# Editing an antibody against ribosomal protein bS20

The starting design was an antibody Fv set against the helices of small ribosomal subunit protein bS20 from Puia dinghuensis. All structures and binding effects here were computed, not measured in a laboratory.

Target sequence: MANHKATKKDVRQAEKRRDRNRYYGKTTRNAIRDLRAIKEQKEAGEKMPEVASMIDKLAKKGVIHKNKAANLKSKLARKVNSLAAAK

Starting design: VH: QVQLVQSGAEVKKPGASVKVSCKASGYTLDDYAINWVRQATGQGLEWMGGMLSLFDRLGYAQKFQGRVTMTTNTAISTAYMELSSLRSEDTAVYYCVRAEQYDTGGGSADALDPWGQGTLVTVSS VL: QSVLTQPPSASGTPGQRVTISCSGSSSIFRYYDVSWYQQLPGTAPKLLIYSYNNRPSGVPDRFSGSKSGTSASLAIGGLQSEDEADYYCAAGDDGFGVDWVFGGGTRLTVL

In silico complex, binder last:
């Protein structure tokens, strides 16, 4: 019976997680993919602030840890900066 | 070439734990998701859980919540699944499998590819 | 609990076209994508189709997939004896790639 009560709480938590994941996860992952596919530094640099804001929103909503958000943004910034160095 | 190589077969007694390893080669482990799927003899595929390295997200199927732990060691390109409090019904082949973590421009990328070779875990008294 | 329903068996003769269905809730087909796997006896599953209708490199073009409403379908044209296997649909990628469900599988027999 304790498992039944935990199951009801788990169902509500799973539904909330599913809604959050659908809205924020797919949109942010798609934006990261699109940014990583940009070959021109100017275009990537113009997109970077929007993608960074989306990543920060995931951290604010508790979807990812703030340290992971910072690391991901840093990795993307280095990628964008490397496009200028390749020229 | 992209490849997942799993640890060897295990024989366990009820109540024990098992930890299966999955070594990735040909790609960077934290650029993809890793998932664990099991299959009892003559039965279908059953998702156990997975990790999306891009966001450090873990998800466990409700059936295994509290008994399963999934971890990675990116320094040696290896993922792990540990299942505790083993029962005879946990006898199965356990697979690790890579998943895409990005959608394509024309649709979602939802590919489970490649699969590890499988690890037979036998639970018997 | 999300459920994907497949017929437990299907059959055909060489040269025929066989279709295997995969149905589920509208939530699954709104928020997840369907992929298909072939499992030959004694082997790990192999990806056939992802995102309803995309075929990875190395998969023959006689395998195709489609979506209609709350159903996905795998079609196998020009049926061959080596197509005798178990076929699974899966719905996955909950936005973070960590929520998956498999159909119960379809045993295809080539007569």
């Amino acid at each position: 019976m304790a498992n039944h009560k935990a199951t009801k709480k788990d169902v509500r938590q799973a539904e909330k997680r599913r809604d959050r994941n659908r809205y924020y996860g797919k949109t942010t992952r798609n934006a990261i993919r699109d940014l990583r596919a940009i070959k021109e530094q100017k275009e990537a640099g113009e997109k970077m602030p929007e993608v960074a804001s989306m990543i920060d929103k995931l951290a604010k909503k508790g979807v990812i840890h703030k340290n992971k958000a910072a690391n991901l943004k840093s990795k993307l910034a280095r990628k964008v900066n490397s496009l200028a160095a390749a020229k | 070439q992209v490849q997942l190589v799993q640890s060897g077969a295990e024989v366990k007694k009820p109540g024990a734990s098992v930890k299966v390893s999955c070594k990735a080669s040909g790609y960077t482990l934290d650029d993809y998701a890793i998932n664990w799927v099991r299959q009892a003899t003559g039965q279908g595929l059953e998702w156990m859980g997975g990790m999306l390295s891009l966001f450090d997200r873990l998800g466990y199927a409700q059936k295994f919540q509290g008994r399963v732990t999934m971890t990675t060691n990116t320094a040696i390109s290896t993922a792990y699944m540990e299942l505790s409090s083993l029962r005879s019904e946990d006898t199965a082949v356990y697979y690790c499998v890579r998943a895409e973590q990005y959608d394509t421009g024309g649709g979602s990328a939802d590919a489970l590819d490649p699969w590890g070779q499988g690890t037979l875990v036998t639970v018997s008294s | 609990q999300s459920v994907l329903t497949q017929p437990p068996s299907a059959s055909g003769t060489p040269g025929q076209r066989v279709t295997i269905s995969c149905s589920g809730s509208s939530s699954i087909f709104r928020y997840y994508d369907v992929s298909w796997y072939q499992q030959l006896p004694g082997t790990a599953p192999k990806l056939l189709i992802y995102s309803y209708n995309n075929r990875p490199s190395g998969v023959p073009d006689r395998f195709s997939g489609s979506k209609s409403g709350t159903s996905a379908s795998l079609a196998i044209g020009g049926l061959q004896s080596e197509d005798e296997a178990d076929y699974y649909c899966a719905a996955g990628d909950d936005g973070f790639g960590v929520d998956w469900v498999f159909g119960g599988g379809t045993r295809l027999t080539v007569l």

Numbering is sequential along each chain. Antibody residues are marked heavy or light; all others are the target's.

Heavy Phe55 rested against target Arg29, Leu58, Ile64 and Leu72, and heavy Tyr102 met Ile32, Arg33 and Arg36. Light Asp33 and light Asp93 formed salt bridges with Lys26 and Arg29, respectively. Each trial edited the parent sequence, the best design up to that point, and only improvements were carried forward.

## 1. Heavy F55Y

Heavy F55Y, placed in the parent sequence, shifted predicted binding unfavorably. Phenylalanine had occupied a largely hydrophobic patch. The tyrosine variant could not be placed reliably, leaving the cause unclear.

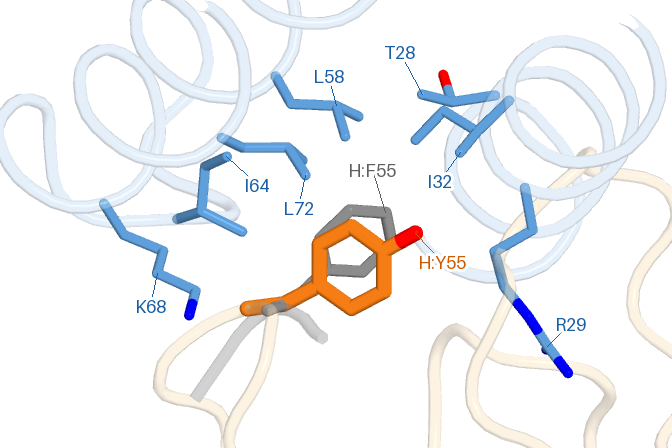
Heavy F55Y overlaid on the earlier pose, with the old side chain gray, the new one orange, and target residues including Arg29, Leu58 and Ile64 blue. Dashes in these pictures mark polar contacts in a single prediction; some don't hold up in repeat predictions, and the text doesn't count them.

## 2. Heavy Q101M

The modeled complex suggested that heavy Q101M tightened binding greatly. In CDR-H3, glutamine had made a backbone hydrogen bond to Arg29; methionine lay against Arg29, Asn30 and Arg33, plausibly suiting the arginines' hydrocarbon stems. The pose shifted, with heavy Asp31 gaining a salt bridge to Arg36 and heavy Tyr102 losing its contacts. The edit joined the parent sequence.

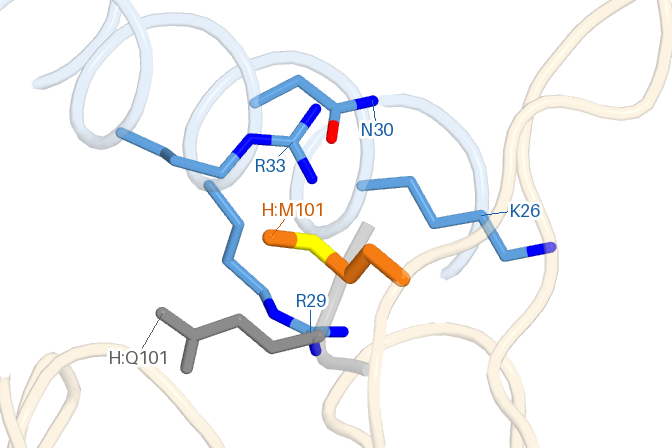
Heavy Q101M near target Arg29, Asn30 and Arg33, with the old binder overlaid on the new pose.

## 3. Heavy S108G and D110P

Together, heavy S108G and D110P lowered predicted affinity. Glycine kept serine's backbone hydrogen bond to Lys26 but lost the bond to Asn30, while proline gave up aspartate's salt bridge to Arg29. Either loss could have mattered.

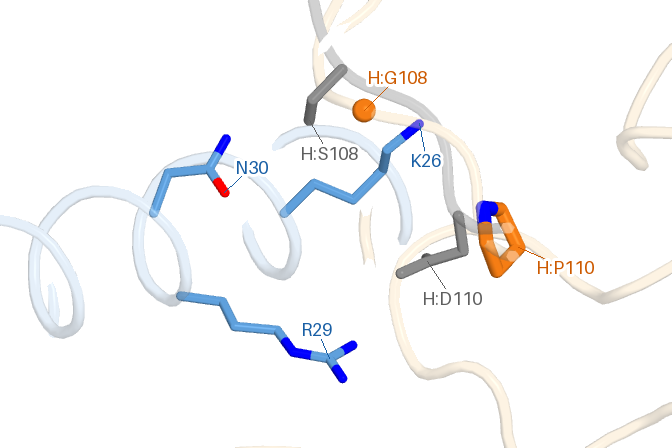
Heavy S108G and D110P with target Lys26, Arg29 and Asn30.

## 4. Heavy L52D

Versus the parent sequence, the heavy L52D variant was predicted to bind far more weakly. Leucine had only grazed Arg29. Aspartate formed a salt bridge with it, but heavy Asp110 and light Gly95 lost their bonds to that arginine, suggesting competition for an already well-partnered residue.

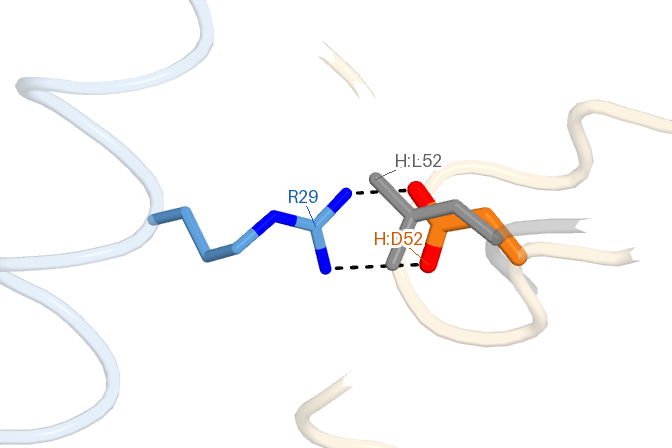
Heavy L52D beside target Arg29.

## 5. Heavy L52N and M101R

With heavy L52N and M101R, affinity was expected to fall sharply. Asparagine, like leucine, scarcely reached Arg29. The new arginine hydrogen-bonded to Asn30 but lost methionine's packing against Arg29 and Arg33. Repulsion from Arg33 was a plausible cause, though neither edit was isolated.

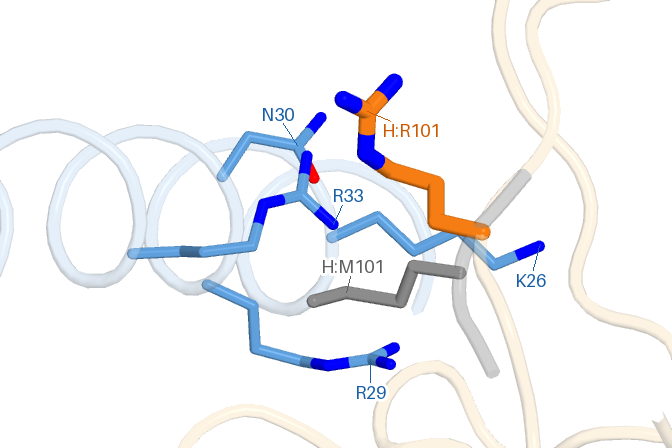
Heavy M101R among target Arg29, Asn30 and Arg33.

## 6. Light D94K

Placing light D94K in the parent sequence shifted predicted binding favorably. This CDR-L3 position traded salt bridges with Arg22 and Lys26 for a backbone hydrogen bond to Lys26. Charge alone would argue against that trade, but new salt bridges, from heavy Asp110 to Lys26 and light Arg30 to Asp19, may have compensated. The edit was kept.

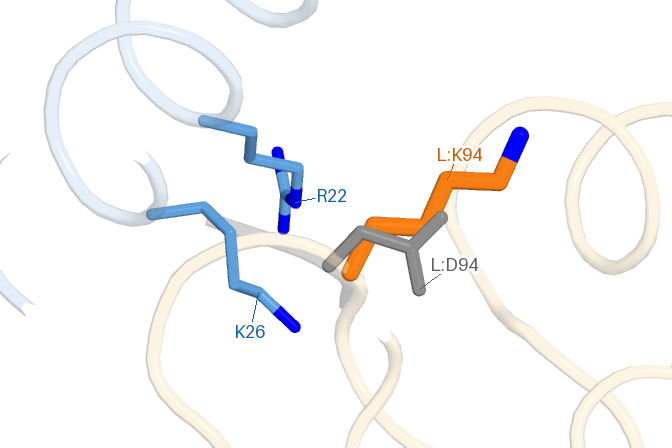
Light D94K with target Arg22 and Lys26.

## 7. Heavy L29F and F55Y

Modeling suggested that heavy L29F with F55Y tightened binding. Heavy position 29, in CDR-H1, had no lasting target contact before or after. Heavy Tyr55 retained most of phenylalanine's packing and added hydrogen bonds to the backbone of Gly25 and Arg29.

Both edits were carried forward. Heavy F55Y alone had fared worse in trial 1, so the intervening pose shift or the accompanying edit may have made the difference.

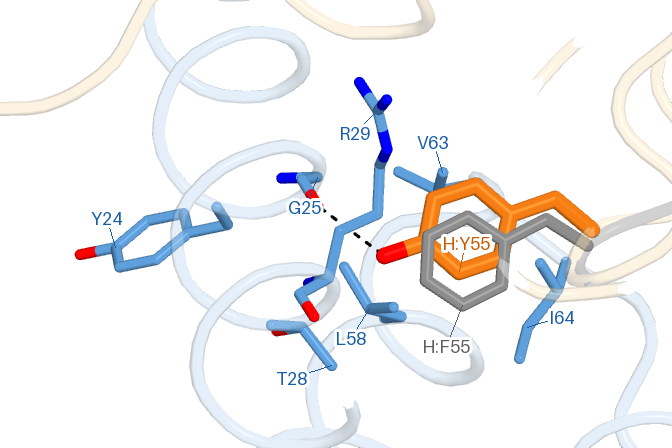
Heavy F55Y among target Gly25, Arg29, Leu58 and Ile64.

## 8. Light Y32V

Light Y32V kept predicted affinity about unchanged. The CDR-L1 tyrosine had merely brushed Arg18, and valine made no persistent contact, so there was probably little to lose.

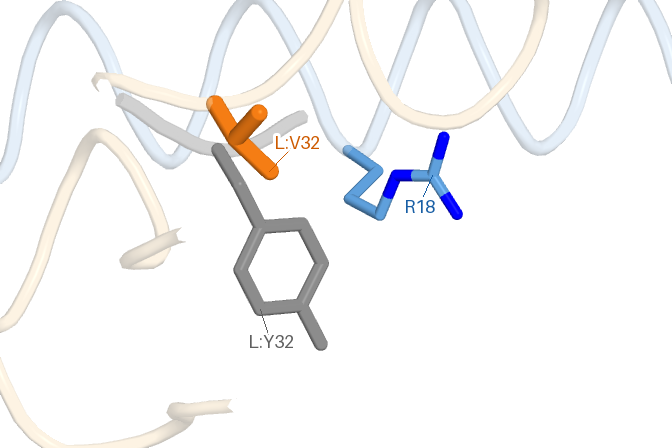
Light Y32V near target Arg18.

## 9. Heavy D110I

The heavy D110I variant bound far more weakly than the parent sequence in the model. Aspartate's salt bridge to Arg29 gave way to a glancing contact. As in trial 3, heavy Leu52 gained packing against Arg29, apparently a poor substitute for the charge pair.

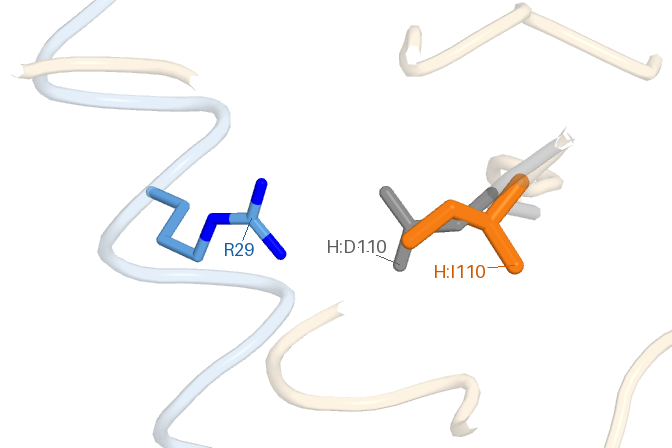
Heavy D110I beside target Arg29.

## 10. Light Y31R

With light Y31R, affinity was expected to hold steady. Arginine leaned on Arg18 as tyrosine had. The closeness of like charges may have been offset by a new salt bridge from light Asp93 to Arg18.

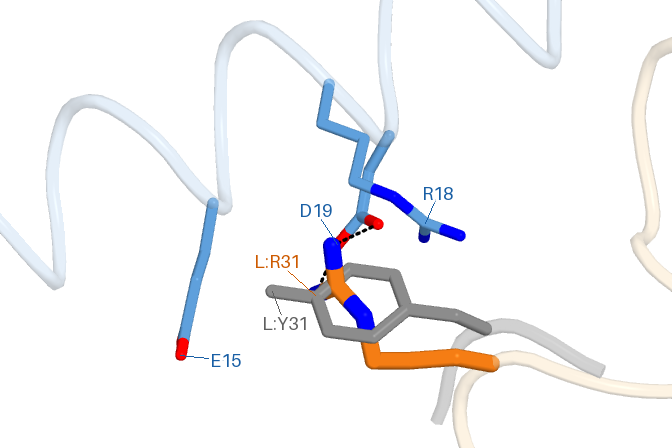
Light Y31R with target Glu15, Arg18 and Asp19.

## 11. Heavy Y55H

Heavy Y55H, introduced into the parent sequence, shifted computed binding very unfavorably. Histidine kept the hydrogen bond to Gly25 but lost the one to Arg29, along with packing against Gly25 and Leu58. Its smaller, more polar ring probably filled the site poorly.

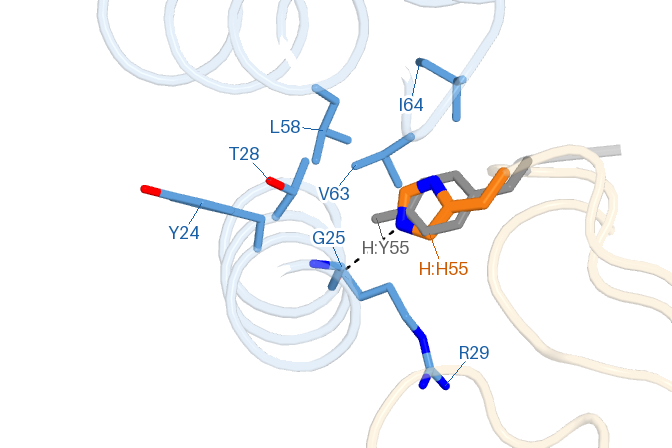
Heavy Y55H among target Gly25, Arg29, Leu58 and Ile64.

## 12. Heavy M101R and S108T

The modeled complex suggested that heavy M101R with S108T loosened binding greatly. Threonine preserved serine's hydrogen bonds. Arginine bonded to Asn30 but put positive charge beside Arg29 and Arg33, where methionine had nestled. This echoed trial 5 and pointed to repulsion, again without isolating it.

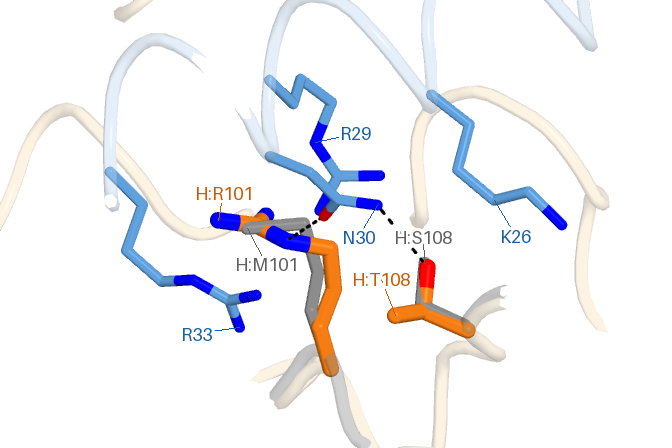
Heavy M101R and S108T with target Lys26, Arg29, Asn30 and Arg33.

## 13. Heavy S53D

Heavy S53D left predicted affinity essentially unchanged. Serine and aspartate both made a backbone hydrogen bond to Lys68, and the added charge found no partner.

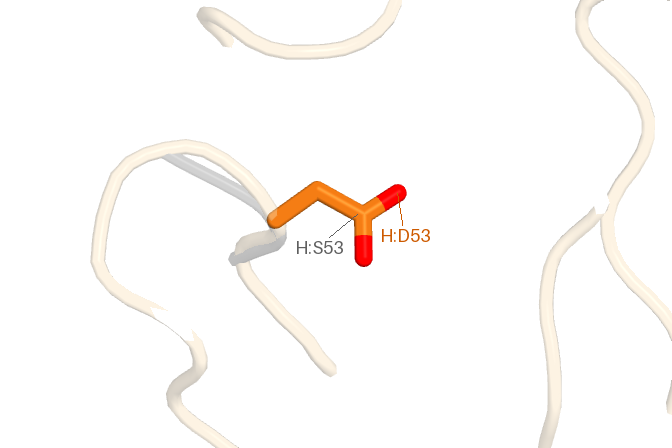
Heavy S53D, with no target residue close enough to draw.

## 14. Heavy M101Y

Against the parent sequence, the heavy M101Y variant was predicted to bind more weakly. Tyrosine kept methionine's contacts and added Asn30, while light Lys94 lost its backbone bond to Lys26. The rigid ring may have fitted less easily, but the contacts gave no clear explanation.

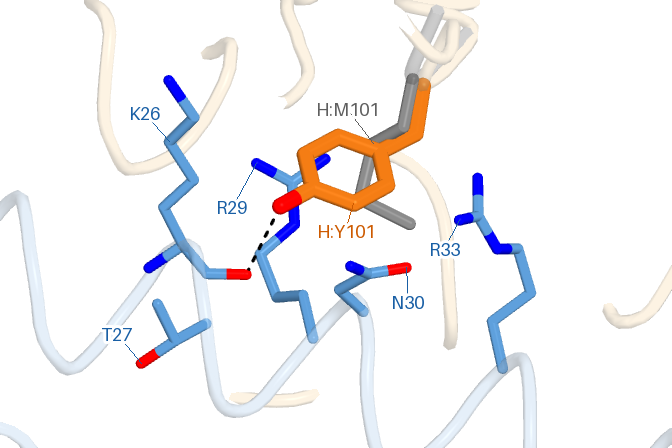
Heavy M101Y among target Arg29, Asn30 and Arg33.

## 15. Heavy S53L

A binder carrying heavy S53L was expected to lose much of its affinity. Serine had made a backbone bond to Lys68; the leucine variant yielded no dependable pose to explain the drop.

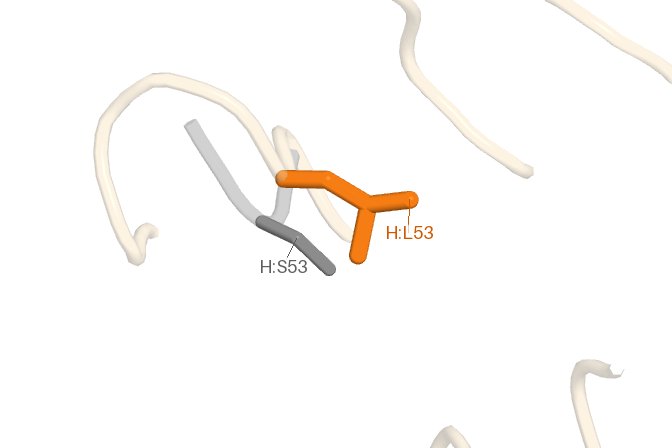
Heavy S53L overlaid on the earlier pose, with no target residue close enough to draw.

## 16. Light Y31E

Light Y31E, placed in the parent sequence, left predicted binding about where it was. Glutamate replaced tyrosine's packing against Arg18 with salt bridges to Arg18 and Arg22. Such pairs may only have repaid the cost of shedding water.

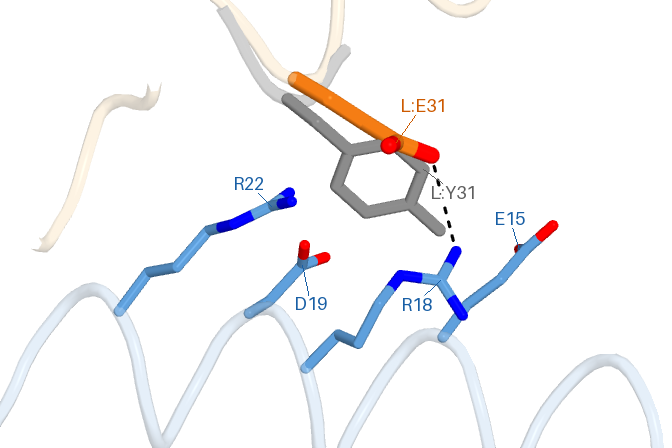
Light Y31E with target Glu15, Arg18, Asp19 and Arg22.

## 17. Heavy Y55R

Modeling suggested that heavy Y55R loosened binding greatly. The variant's placement was uncertain, but a positive charge would plausibly be unwelcome where tyrosine had lain against Arg29, Leu58 and Ile64.

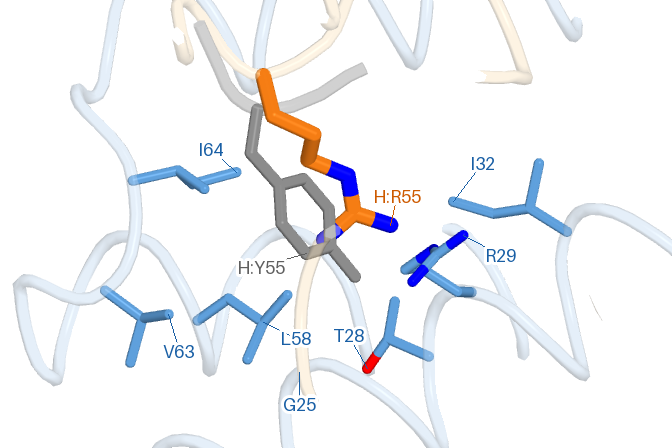
Heavy Y55R overlaid on the earlier pose near target Arg29, Leu58 and Ile64.

## 18. Heavy Y55W

Heavy Y55W lowered predicted affinity sharply. Tryptophan reached additional hydrophobic residues, Ile32 and Leu72, but lost both of tyrosine's hydrogen bonds, and heavy Ser53 lost its bond to Lys68. The larger ring may have displaced CDR-H2.

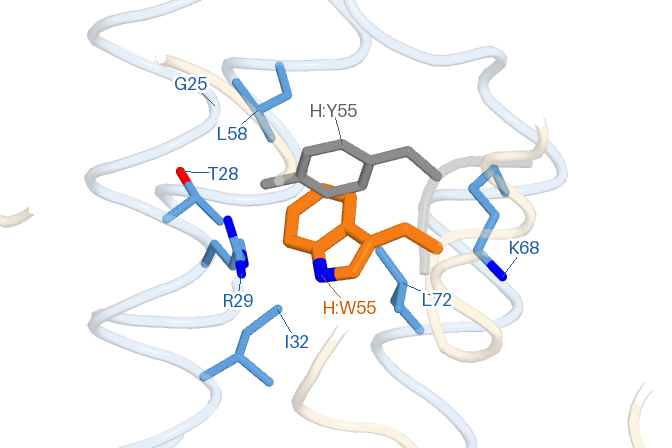
Heavy Y55W among target Arg29, Ile32, Leu58 and Leu72.

## What the predictions favored

The best design carried heavy L29F, F55Y and Q101M with light D94K. It was predicted to bind far better than the start, with a confidently modeled interface.

Final design: VH: QVQLVQSGAEVKKPGASVKVSCKASGYTFDDYAINWVRQATGQGLEWMGGMLSLYDRLGYAQKFQGRVTMTTNTAISTAYMELSSLRSEDTAVYYCVRAEMYDTGGGSADALDPWGQGTLVTVSS VL: QSVLTQPPSASGTPGQRVTISCSGSSSIFRYYDVSWYQQLPGTAPKLLIYSYNNRPSGVPDRFSGSKSGTSASLAIGGLQSEDEADYYCAAGDKGFGVDWVFGGGTRLTVL

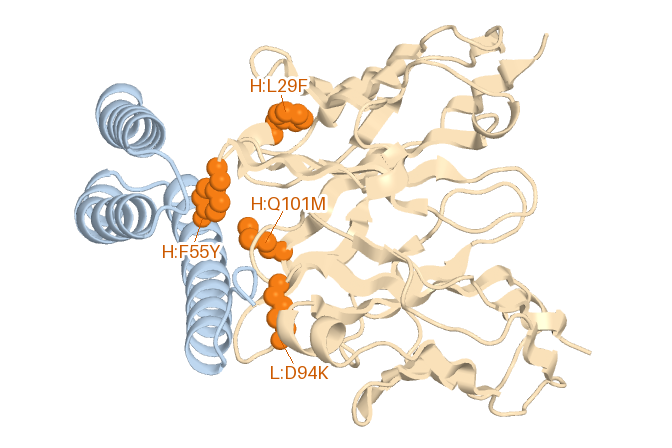
The final complex, with the target pale blue, the binder pale orange and the changed side chains as orange spheres.

The predictions favored a binder organized around target Arg29. Heavy position 55 suited a six-membered aromatic ring against Leu58 and Ile64, ultimately a tyrosine bonded to the target backbone and accompanied by heavy Phe29. Heavy 101 favored flexible, uncharged methionine along Arg29 and Arg33, and heavy 110 favored aspartate paired with Arg29. Light 94 did better with lysine than aspartate, while light 31 and 32 tolerated the edits tried.

The predictions disfavored histidine, arginine or tryptophan at heavy 55, tyrosine at heavy 101, both variants with arginine there, aspartate at heavy 52 and leucine at heavy 53. Although this target surface was rich in positive charge, no added acid improved predicted binding; well-fitted packing and preserving the partners of Arg29 appeared to matter more.